Student: One glutamate on this target, an HTH psq-type domain-containing protein, lies within reach of both CDR2 and CDR3 of the starting nanobody. Here are the chains, each numbered sequentially rather than by an antibody scheme.

Target: MREGRLSVVYLKEEEKQKRTIDAVKYMMKHNLTMNLAGRRYGLPRSTLHRFIHKHLEGWDKELYDEVIKFIKRRRKQIALEASYSYHGRP

Starting nanobody: QVQLQQSGGGLVQAGGSLRLSCAASGRTSIILMAGWFRQAPGKEREFVGGIRRFSGRTTYADSVRGRFTISRDDAKATVYLQMNSLKPEDTAVYYCATSTEFSSLSAEEKYDIWGQGTQVTVSS

Computed backbone of the complex, before any changes:
């Protein structure tokens, strides 16, 4: 049986681009993790992360800037919610 | 689930300024872009400018570039259109609109929630 992640490593550049763009648009529209958004488009989380940070800027700079800000905002919100729970509000 | 309430229009002399506001309510967290459109009597509605939710990047129609500025107050879920150096040709009903998709800021068909419109009249 072939592992799905190995086949992603050998994708043509056009297919990497299409899947990545579709996945990040879906991620932002539905406020999803990279794991969930990538799964829909056949991209493991680590692969989607790499394609965003290594390739997306070259493919679509405006989308890349939006995605990076989305990820940053989402990480900040998660950290805030964790801090809120940790401090034990009455 | 999202409603848009516009304000700030009116009558102004050529060369003057106005600021339009577009306040979003409801599930505003799903908004990914906002745009301003306008329609003059007897003309098709046209794109004026738009703004991205997260990066804040803006794009403007050539006819308004340098005179109009879009800004956003995230805390108030409000988008503004600052209109300077107004001309009689800017007379129109102005609409704000939002989309839950990332697409071209000027693609009118991608905007699914629209404000009620506000009249801007620029006298010579």
């Amino acid at each position: 049986m072939r592992e799905g992640r190995l086949s992603v490593v050998y994708l043509k550049e056009e297919e990497k681009q299409k899947r990545t763009i579709d996945a990040v648009k879906y991620m932002m529209k539905h406020n999803l993790t990279m794991n969930l958004a990538g799964r829909r488009y056949g991209l493991p989380r680590s692969t989607l992360h790499r394609f965003i940070h290594k390739h997306l800027e070259g493919w679509d700079k405006e989308l890349y800037d939006e995605v990076i800000k989305f990820i940053k905002r989402r990480r900040k919100q998660i950290a805030l919610e964790a801090s809120y729970s940790y401090h034990g509000r009455p | 689930q999202v409603q848009l309430q516009q304000s700030g229009g009116g009558l102004v002399q050529a060369g003057g300024s106005l600021r339009l506001s577009c306040a979003a309510s409801g599930r505003t967290s799903i908004i990914l872009m906002a745009g301003w459109f306008r329609q003059a009597p007897g003309k098709e509605r046209e794109f004026v400018g738009g703004i991205r939710r997260f990066s804040g990047r803006t794009t403007y129609a050539d006819s308004v570039r340098g005179r109009f500025t879009i800004s956003r107050d995230d805390a108030k879920a409000t988008v503004y259109l600052q209109m300077n150096s107004l001309k009689p040709e800017d007379t129109a009903v102005y609409y704000c609109a939002t989309s839950t998709e990332f697409s071209s800021l000027s693609a009118e068909e991608k905007y699914d929630i629209w404000g009620q419109g506000t009249q801007v009249t620029v006298s010579s």

What surrounds that glutamate?

Tutor: It is the target's Glu66, on a largely helical surface. The binder's Arg53, Phe54 and Ser55 hydrogen-bond to it through backbone interactions, while Phe102 lies against it and the target's Lys25, Met28, Glu62 and Leu63. All structures and outcomes here are computer predictions, not measurements.

Student: The first trial is Leu105Met in the binder's CDR3, where leucine grazes the target's Glu62. What happens?

Tutor: Predicted binding is essentially unchanged, so the start remains the current lead. Methionine also just grazes Glu62, and exchanging greasy side chains at the rim probably matters little.

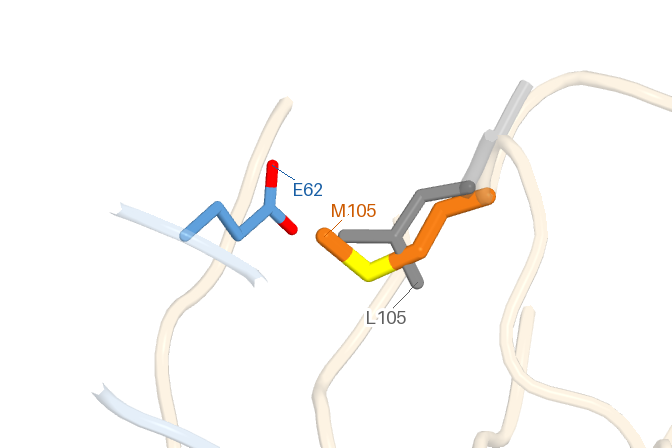
Leu105Met beside Glu62, with the old side chain gray, the new one orange and target residues blue. Each close-up shows one of several predicted models, with close polar atoms joined by dashes; the description keeps to bonds found in a majority of the models.

Student: Next is Arg52Tyr + Arg57Tyr + Phe102Val + Leu105Tyr. The CDR2 arginines form salt bridges with the target's Glu62 and Asp65 respectively, Phe102 sits by Leu63, and Leu105 is peripheral.

Tutor: This is expected to reduce affinity greatly. The nanobody moves to the target's Leu80, Glu81, Tyr84 and Ser85. Losing both salt bridges and the ring at 102 could undermine the original placement, but no swap is isolated.

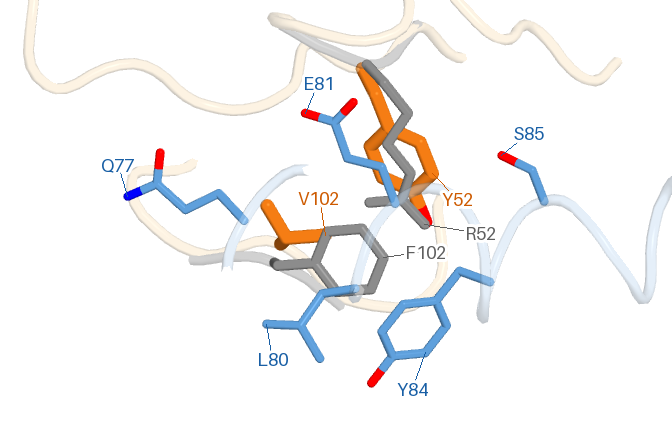
Phe102Val and Arg52Tyr, with the old binder laid onto the new pose near Leu80, Glu81 and Tyr84.

Student: What about Phe102Tyr alone, at the ring touching the target's Lys25, Met28, Glu62, Leu63 and Glu66?

Tutor: Predicted binding is improved, and this becomes the current lead. Tyrosine keeps those contacts apart from Glu62 and adds a hydrogen bond to the backbone of Leu63. Its hydroxyl likely supplies a polar anchor while the ring preserves the packing.

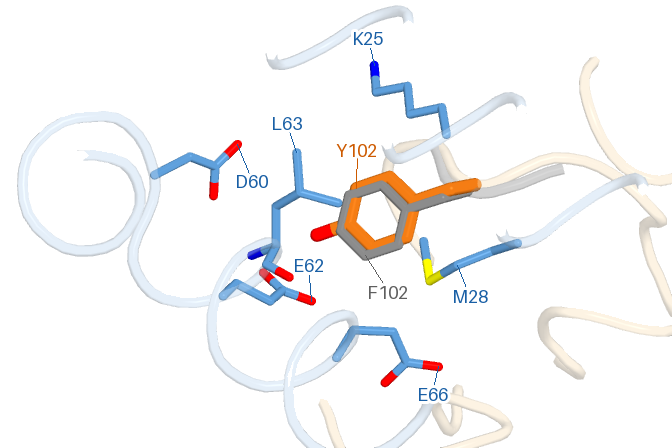
Phe102Tyr among Lys25, Met28, Leu63 and Glu66.

Student: And Gly56Gln in CDR2? The glycine only brushes the target's Glu66.

Tutor: That variant is predicted to bind far more weakly. The pose changes, and glutamine finds no lasting partner. So faint an original contact explains little, but glycine permits backbone angles that other residues resist, and the loop may need them.

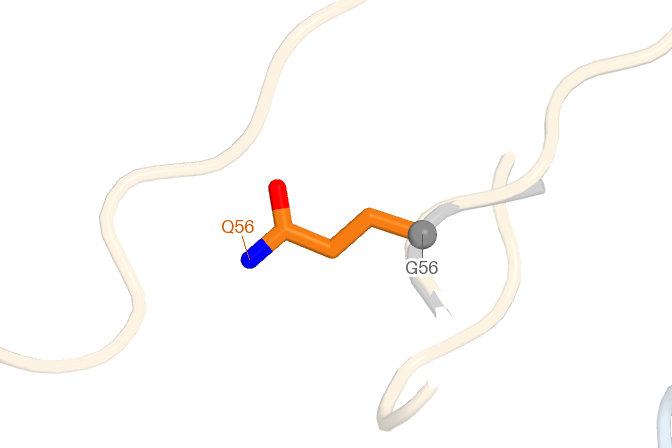
Gly56Gln, with the old binder laid onto the new pose.

Student: Now Leu32Ser + Glu101Lys + Tyr102Phe + Asp112Glu. Leu32 in CDR1 rests against the target's Met28 and Lys29, Glu101 skims Lys29, Tyr102 bonds to Leu63, and Asp112 has no regular partner.

Tutor: Together they are expected to hurt badly. The binder relocates, bringing Phe102 against the target's Gln77, Leu80, Glu81 and Tyr84. Lost hydrophobic contact, the missing hydroxyl and a positive charge near Lys29 could all contribute.

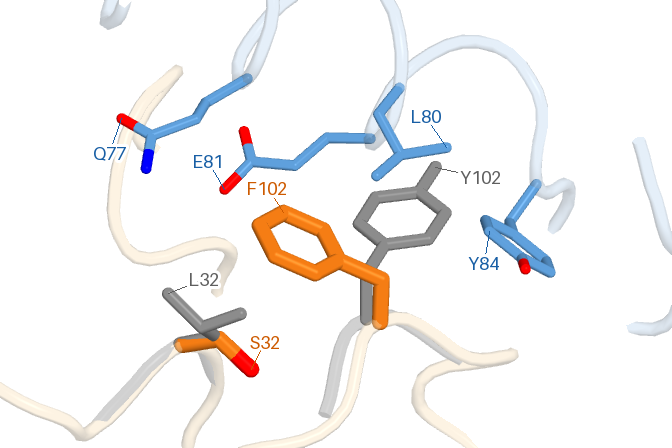
Tyr102Phe and Leu32Ser, with the old binder laid onto the new pose near Gln77, Leu80, Glu81 and Tyr84.

Student: How does Gly56Ser fare, replacing that glycine at the edge of Glu66 with something small?

Tutor: It is predicted to be strongly deleterious. Again the pose shifts, and the new residue has no consistent target contact. Since serine fares like glutamine, the loop seems to need glycine itself.

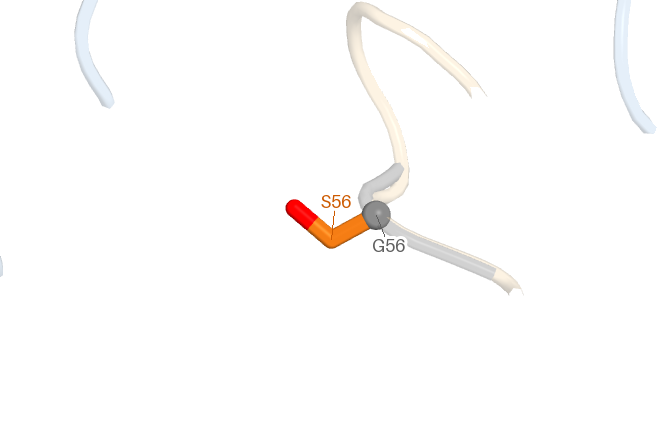
Gly56Ser, with the old binder laid onto the new pose.

Student: Then comes Arg53Leu + Ser55Gly + Arg57Tyr + Thr100Ile. Arg53 and Ser55 hydrogen-bond to the target's Glu66, Arg57 now just leans against Glu62, and Thr100 in CDR3 brushes Lys29.

Tutor: Predicted binding is sharply reduced, and no reliable placement emerges. Removing serine's hydroxyl and altering its neighbours may loosen the hold on Glu66, though the blame cannot be divided.

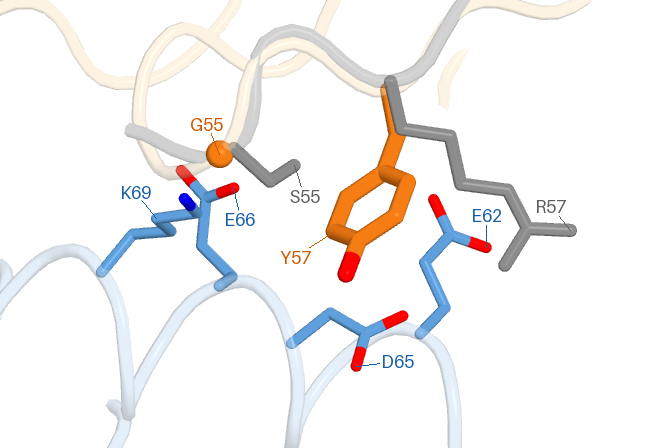
Ser55Gly and Arg57Tyr, laid onto the earlier design's pose near Glu62, Asp65 and Glu66.

Student: What of Arg53Val? The arginine has a backbone hydrogen bond with Glu66, and its charge sits near the target's equally positive Arg73.

Tutor: The swap is expected to reduce affinity a great deal. Valine makes only glancing contact with Glu66 and Arg73, the hydrogen bond is gone, and the binder's Phe54 loses the target's Met28. Arginine may support the loop's shape in a way that outweighs any repulsion.

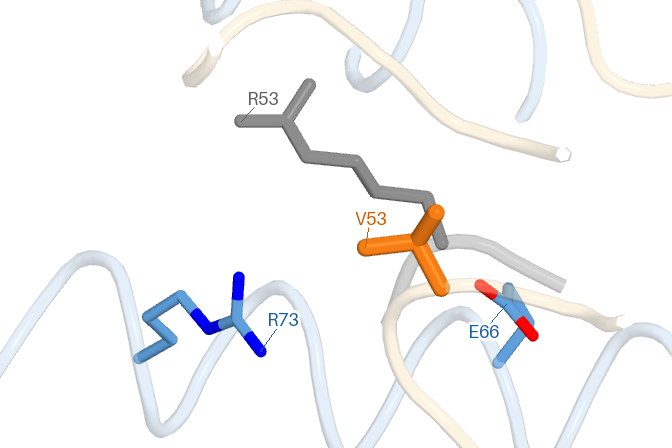
Arg53Val beside Glu66 and Arg73.

Student: Consider Arg53Asp + Phe54Tyr + Gly56Asp + Tyr102Asn. All of the old residues reach Glu66, with Phe54 also against the target's Met28, Lys69, Phe70 and Arg73, and Tyr102 bonded to Leu63.

Tutor: The combination is predicted to bind much more weakly, with no trustworthy pose. It replaces Gly56, removes a ring and adds acids near an acidic patch, so it says little about Phe54Tyr itself.

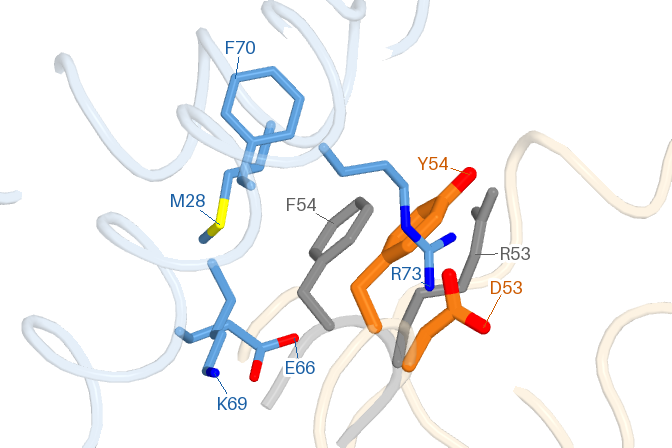
Phe54Tyr and Arg53Asp, laid onto the earlier design's pose near Met28, Glu66, Phe70 and Arg73.

Student: And Tyr102His, exchanging the ring that contacts Met28 and bonds to Leu63 for another polar ring?

Tutor: It is expected to hurt. In a different pose, histidine hydrogen-bonds to the target's Gln77 and lies against Leu80, Glu81 and Tyr84. Being shorter and less hydrophobic, it probably cannot match tyrosine's packing or its reach to Leu63.

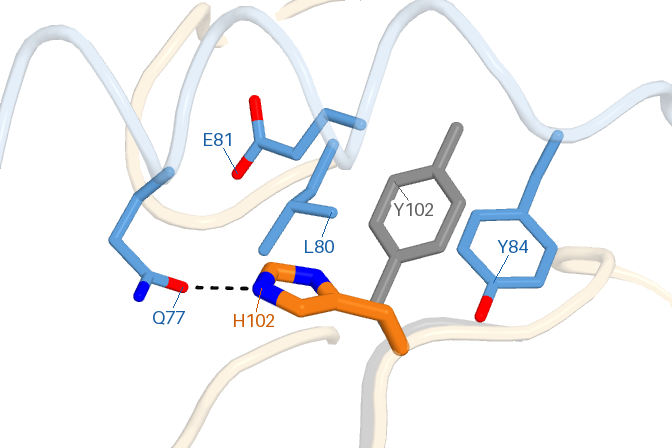
Tyr102His, with the old binder laid onto the new pose near Gln77, Leu80, Glu81 and Tyr84.

Student: Next, Ser29Asp + Thr100Ser + Tyr102Phe + Asp112Glu. The binder's Ser29, in CDR1, and Asp112 have no regular partners, Thr100 brushes the target's Lys29, and Tyr102 bonds to Leu63.

Tutor: Predicted binding is greatly reduced, and the placement is too uncertain to read. Phenylalanine cannot make tyrosine's hydrogen bond, but the start has a defined pose without it, so the other swaps probably contribute. The old contacts don't show how.

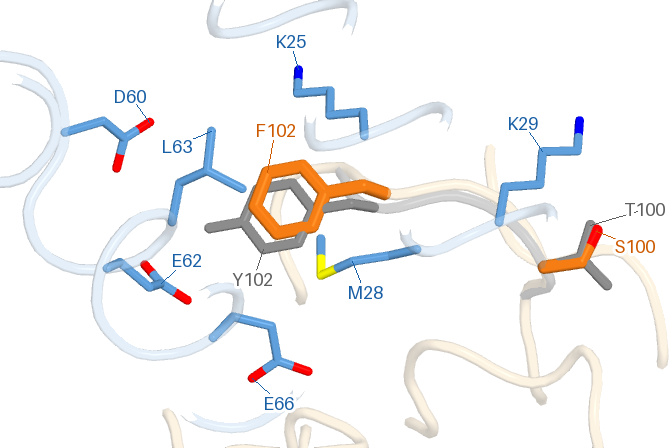
Tyr102Phe and Thr100Ser, laid onto the earlier design's pose near Met28, Lys29, Leu63 and Glu66.

Student: What does Tyr102Arg do, where the ring lies between the target's Lys25, Met28, Leu63 and Glu66?

Tutor: It is predicted to be highly deleterious. The binder shifts, with arginine hydrogen-bonding to the target's Gln77 and Tyr84 and touching Leu80 and Glu81. A flexible, charged chain seems a poor substitute for a ring beside Met28 and Leu63.

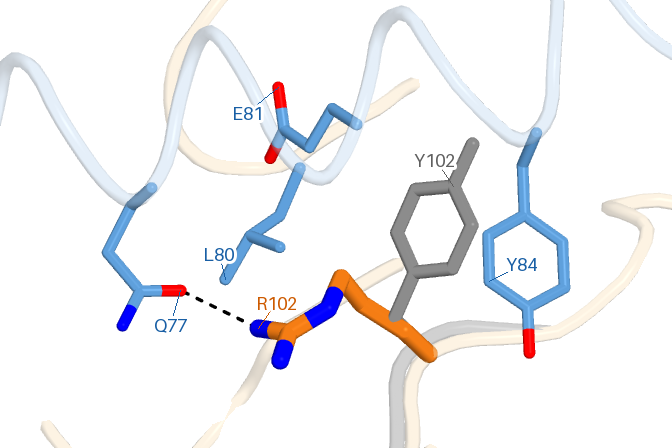
Tyr102Arg, with the old binder laid onto the new pose near Gln77, Leu80, Glu81 and Tyr84.

Student: How about Arg53Asp alone? It reverses the charge of the residue that bonds to Glu66 and sits near the target's Arg73.

Tutor: Expected affinity is much reduced. Aspartate does gain a salt bridge and a backbone hydrogen bond with Arg73, and the binder's Ile30 meets the target's Asn31. But the bond to Glu66 disappears, Phe54 loses Met28, Ser55 loses its packing against Glu66, and the framework's Asp74 loses its salt bridge with Arg73. As with valine, the loop's overall fit appears to suffer.

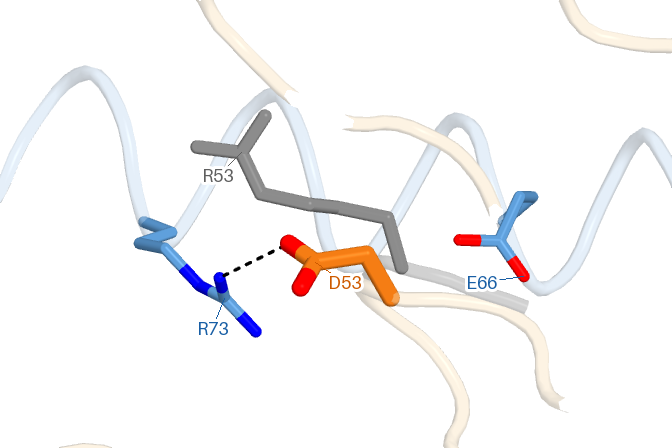
Arg53Asp beside Glu66 and Arg73.

Student: And Tyr102Asp, in place of the ring touching Lys25, Met28, Leu63 and Glu66?

Tutor: This one is predicted to bind far more weakly, without any dependable pose. Aspartate offers little hydrophobic surface and would bring negative charge toward Glu66. Together with histidine and arginine, it suggests that the position favors a large, uncharged ring.

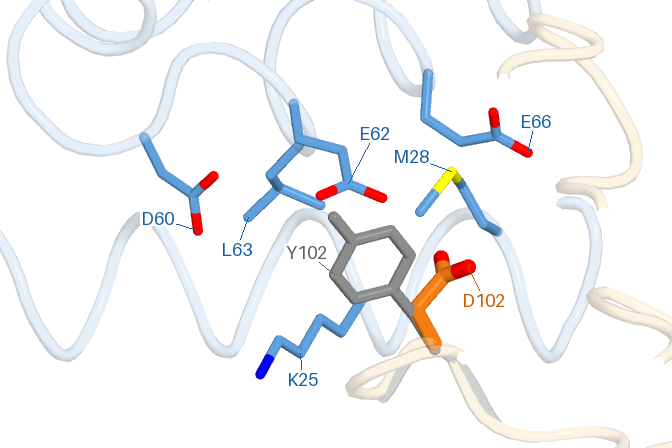
Tyr102Asp, laid onto the earlier design's pose near Lys25, Met28, Leu63 and Glu66.

Student: Now Arg57Asn + Thr100Ser + Glu101Asp + Glu108Ala. Arg57 leans against the target's Glu62, Thr100 and Glu101 skim Lys29, and Glu108 in CDR3 has no lasting contact.

Tutor: The set is expected to enhance affinity, and all four swaps join Tyr102 in the current lead. Asp101 sits against Lys29 and forms a salt bridge with it. Asn57 grazes Asp65, Ser100 still brushes Lys29, Ala108 stays clear, and the binder's Asp74 loses its bridge to Arg73. The shorter acid may meet the lysine better, but no swap can be credited individually.

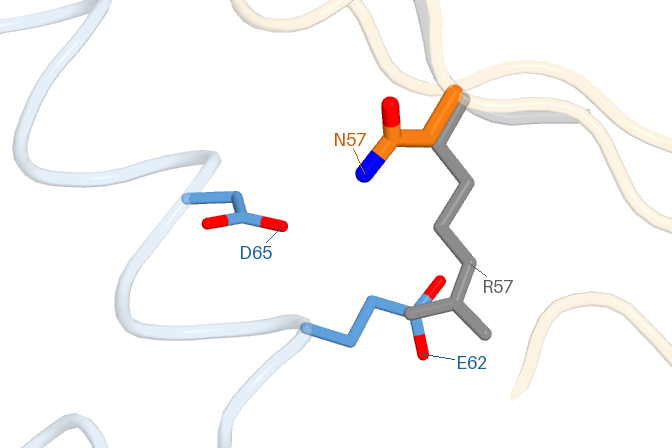
Arg57Asn beside Glu62 and Asp65.

Student: What about Ile30Gly + Asn57Arg + Tyr102Phe + Ala108Glu? Ile30 in CDR1 and Ala108 have no regular partners, Asn57 grazes the target's Asp65, and Tyr102 bonds to Leu63.

Tutor: Predicted binding is reduced, so the current lead stays. Gly30 skims the target's Lys29, Arg57 returns to Glu62, and the binder's Ser55 loses Asp65. Phe102 occupies the usual spot without the bond to Leu63. That loss fits the earlier single swap, though the other changes may share responsibility.

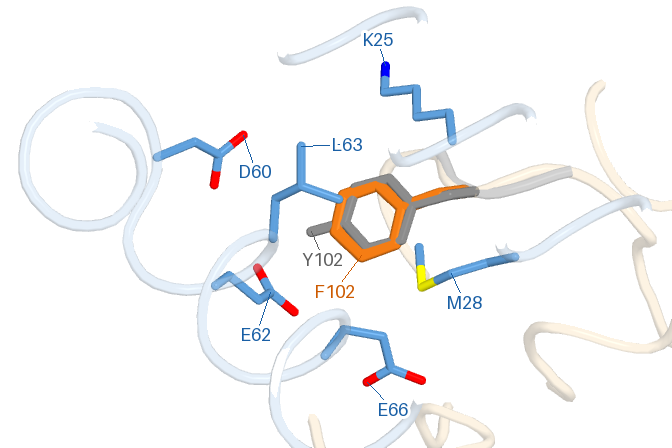
Tyr102Phe among Lys25, Met28, Glu62, Leu63 and Glu66.

Student: And Ser29Asn, at a CDR1 residue with no consistent target contact?

Tutor: It is predicted to be neutral and is not kept. Asparagine finds no partner either, which probably explains the indifference.

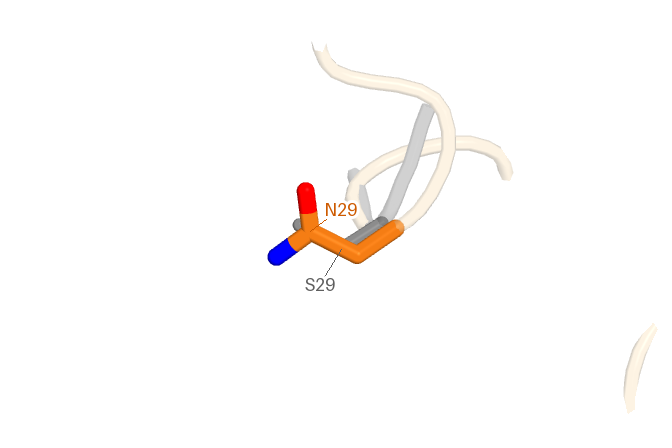
Ser29Asn in the binder's CDR1.

Student: Which design comes out best overall?

Tutor: The one carrying Arg57Asn + Thr100Ser + Glu101Asp + Phe102Tyr + Glu108Ala. It is predicted to bind more tightly than the start, with a confidently modelled interface.

Final nanobody: QVQLQQSGGGLVQAGGSLRLSCAASGRTSIILMAGWFRQAPGKEREFVGGIRRFSGNTTYADSVRGRFTISRDDAKATVYLQMNSLKPEDTAVYYCATSSDYSSLSAAEKYDIWGQGTQVTVSS

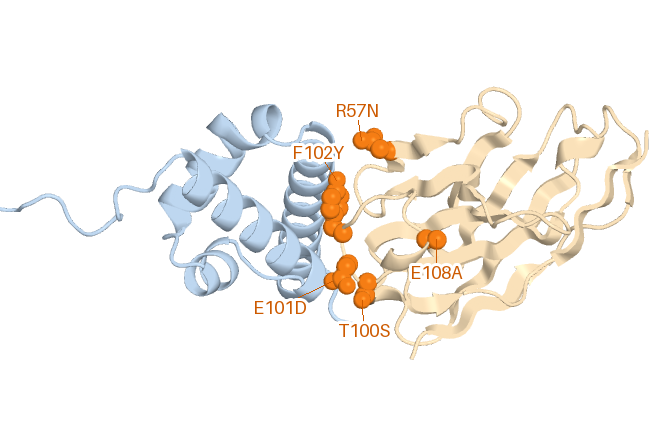
The final complex, with the target pale blue, the binder pale orange and side chains that differ from the start as orange spheres.

Student: So what does this target want from a binder?

Tutor: The predictions favor a CDR2 that wraps the target's Glu66, with Arg53 and Ser55 hydrogen-bonding to it, Phe54 spanning Met28 and Phe70, and Arg52 pairing with Glu62. They favor tyrosine at binder position 102, packing by Met28 and bonding to the Leu63 backbone. Leu32 adds hydrophobic contact with Met28, and Asp101 complements Lys29. Support from single swaps is clearest for Arg53, Gly56 and Tyr102, while the rest relies on contacts and combined swaps.

Binder positions 29 and 105 tolerate the conservative changes tried. The predictions argue against replacing Gly56, putting small or charged residues at 102, and giving up Arg53, even for a salt bridge with the target's Arg73.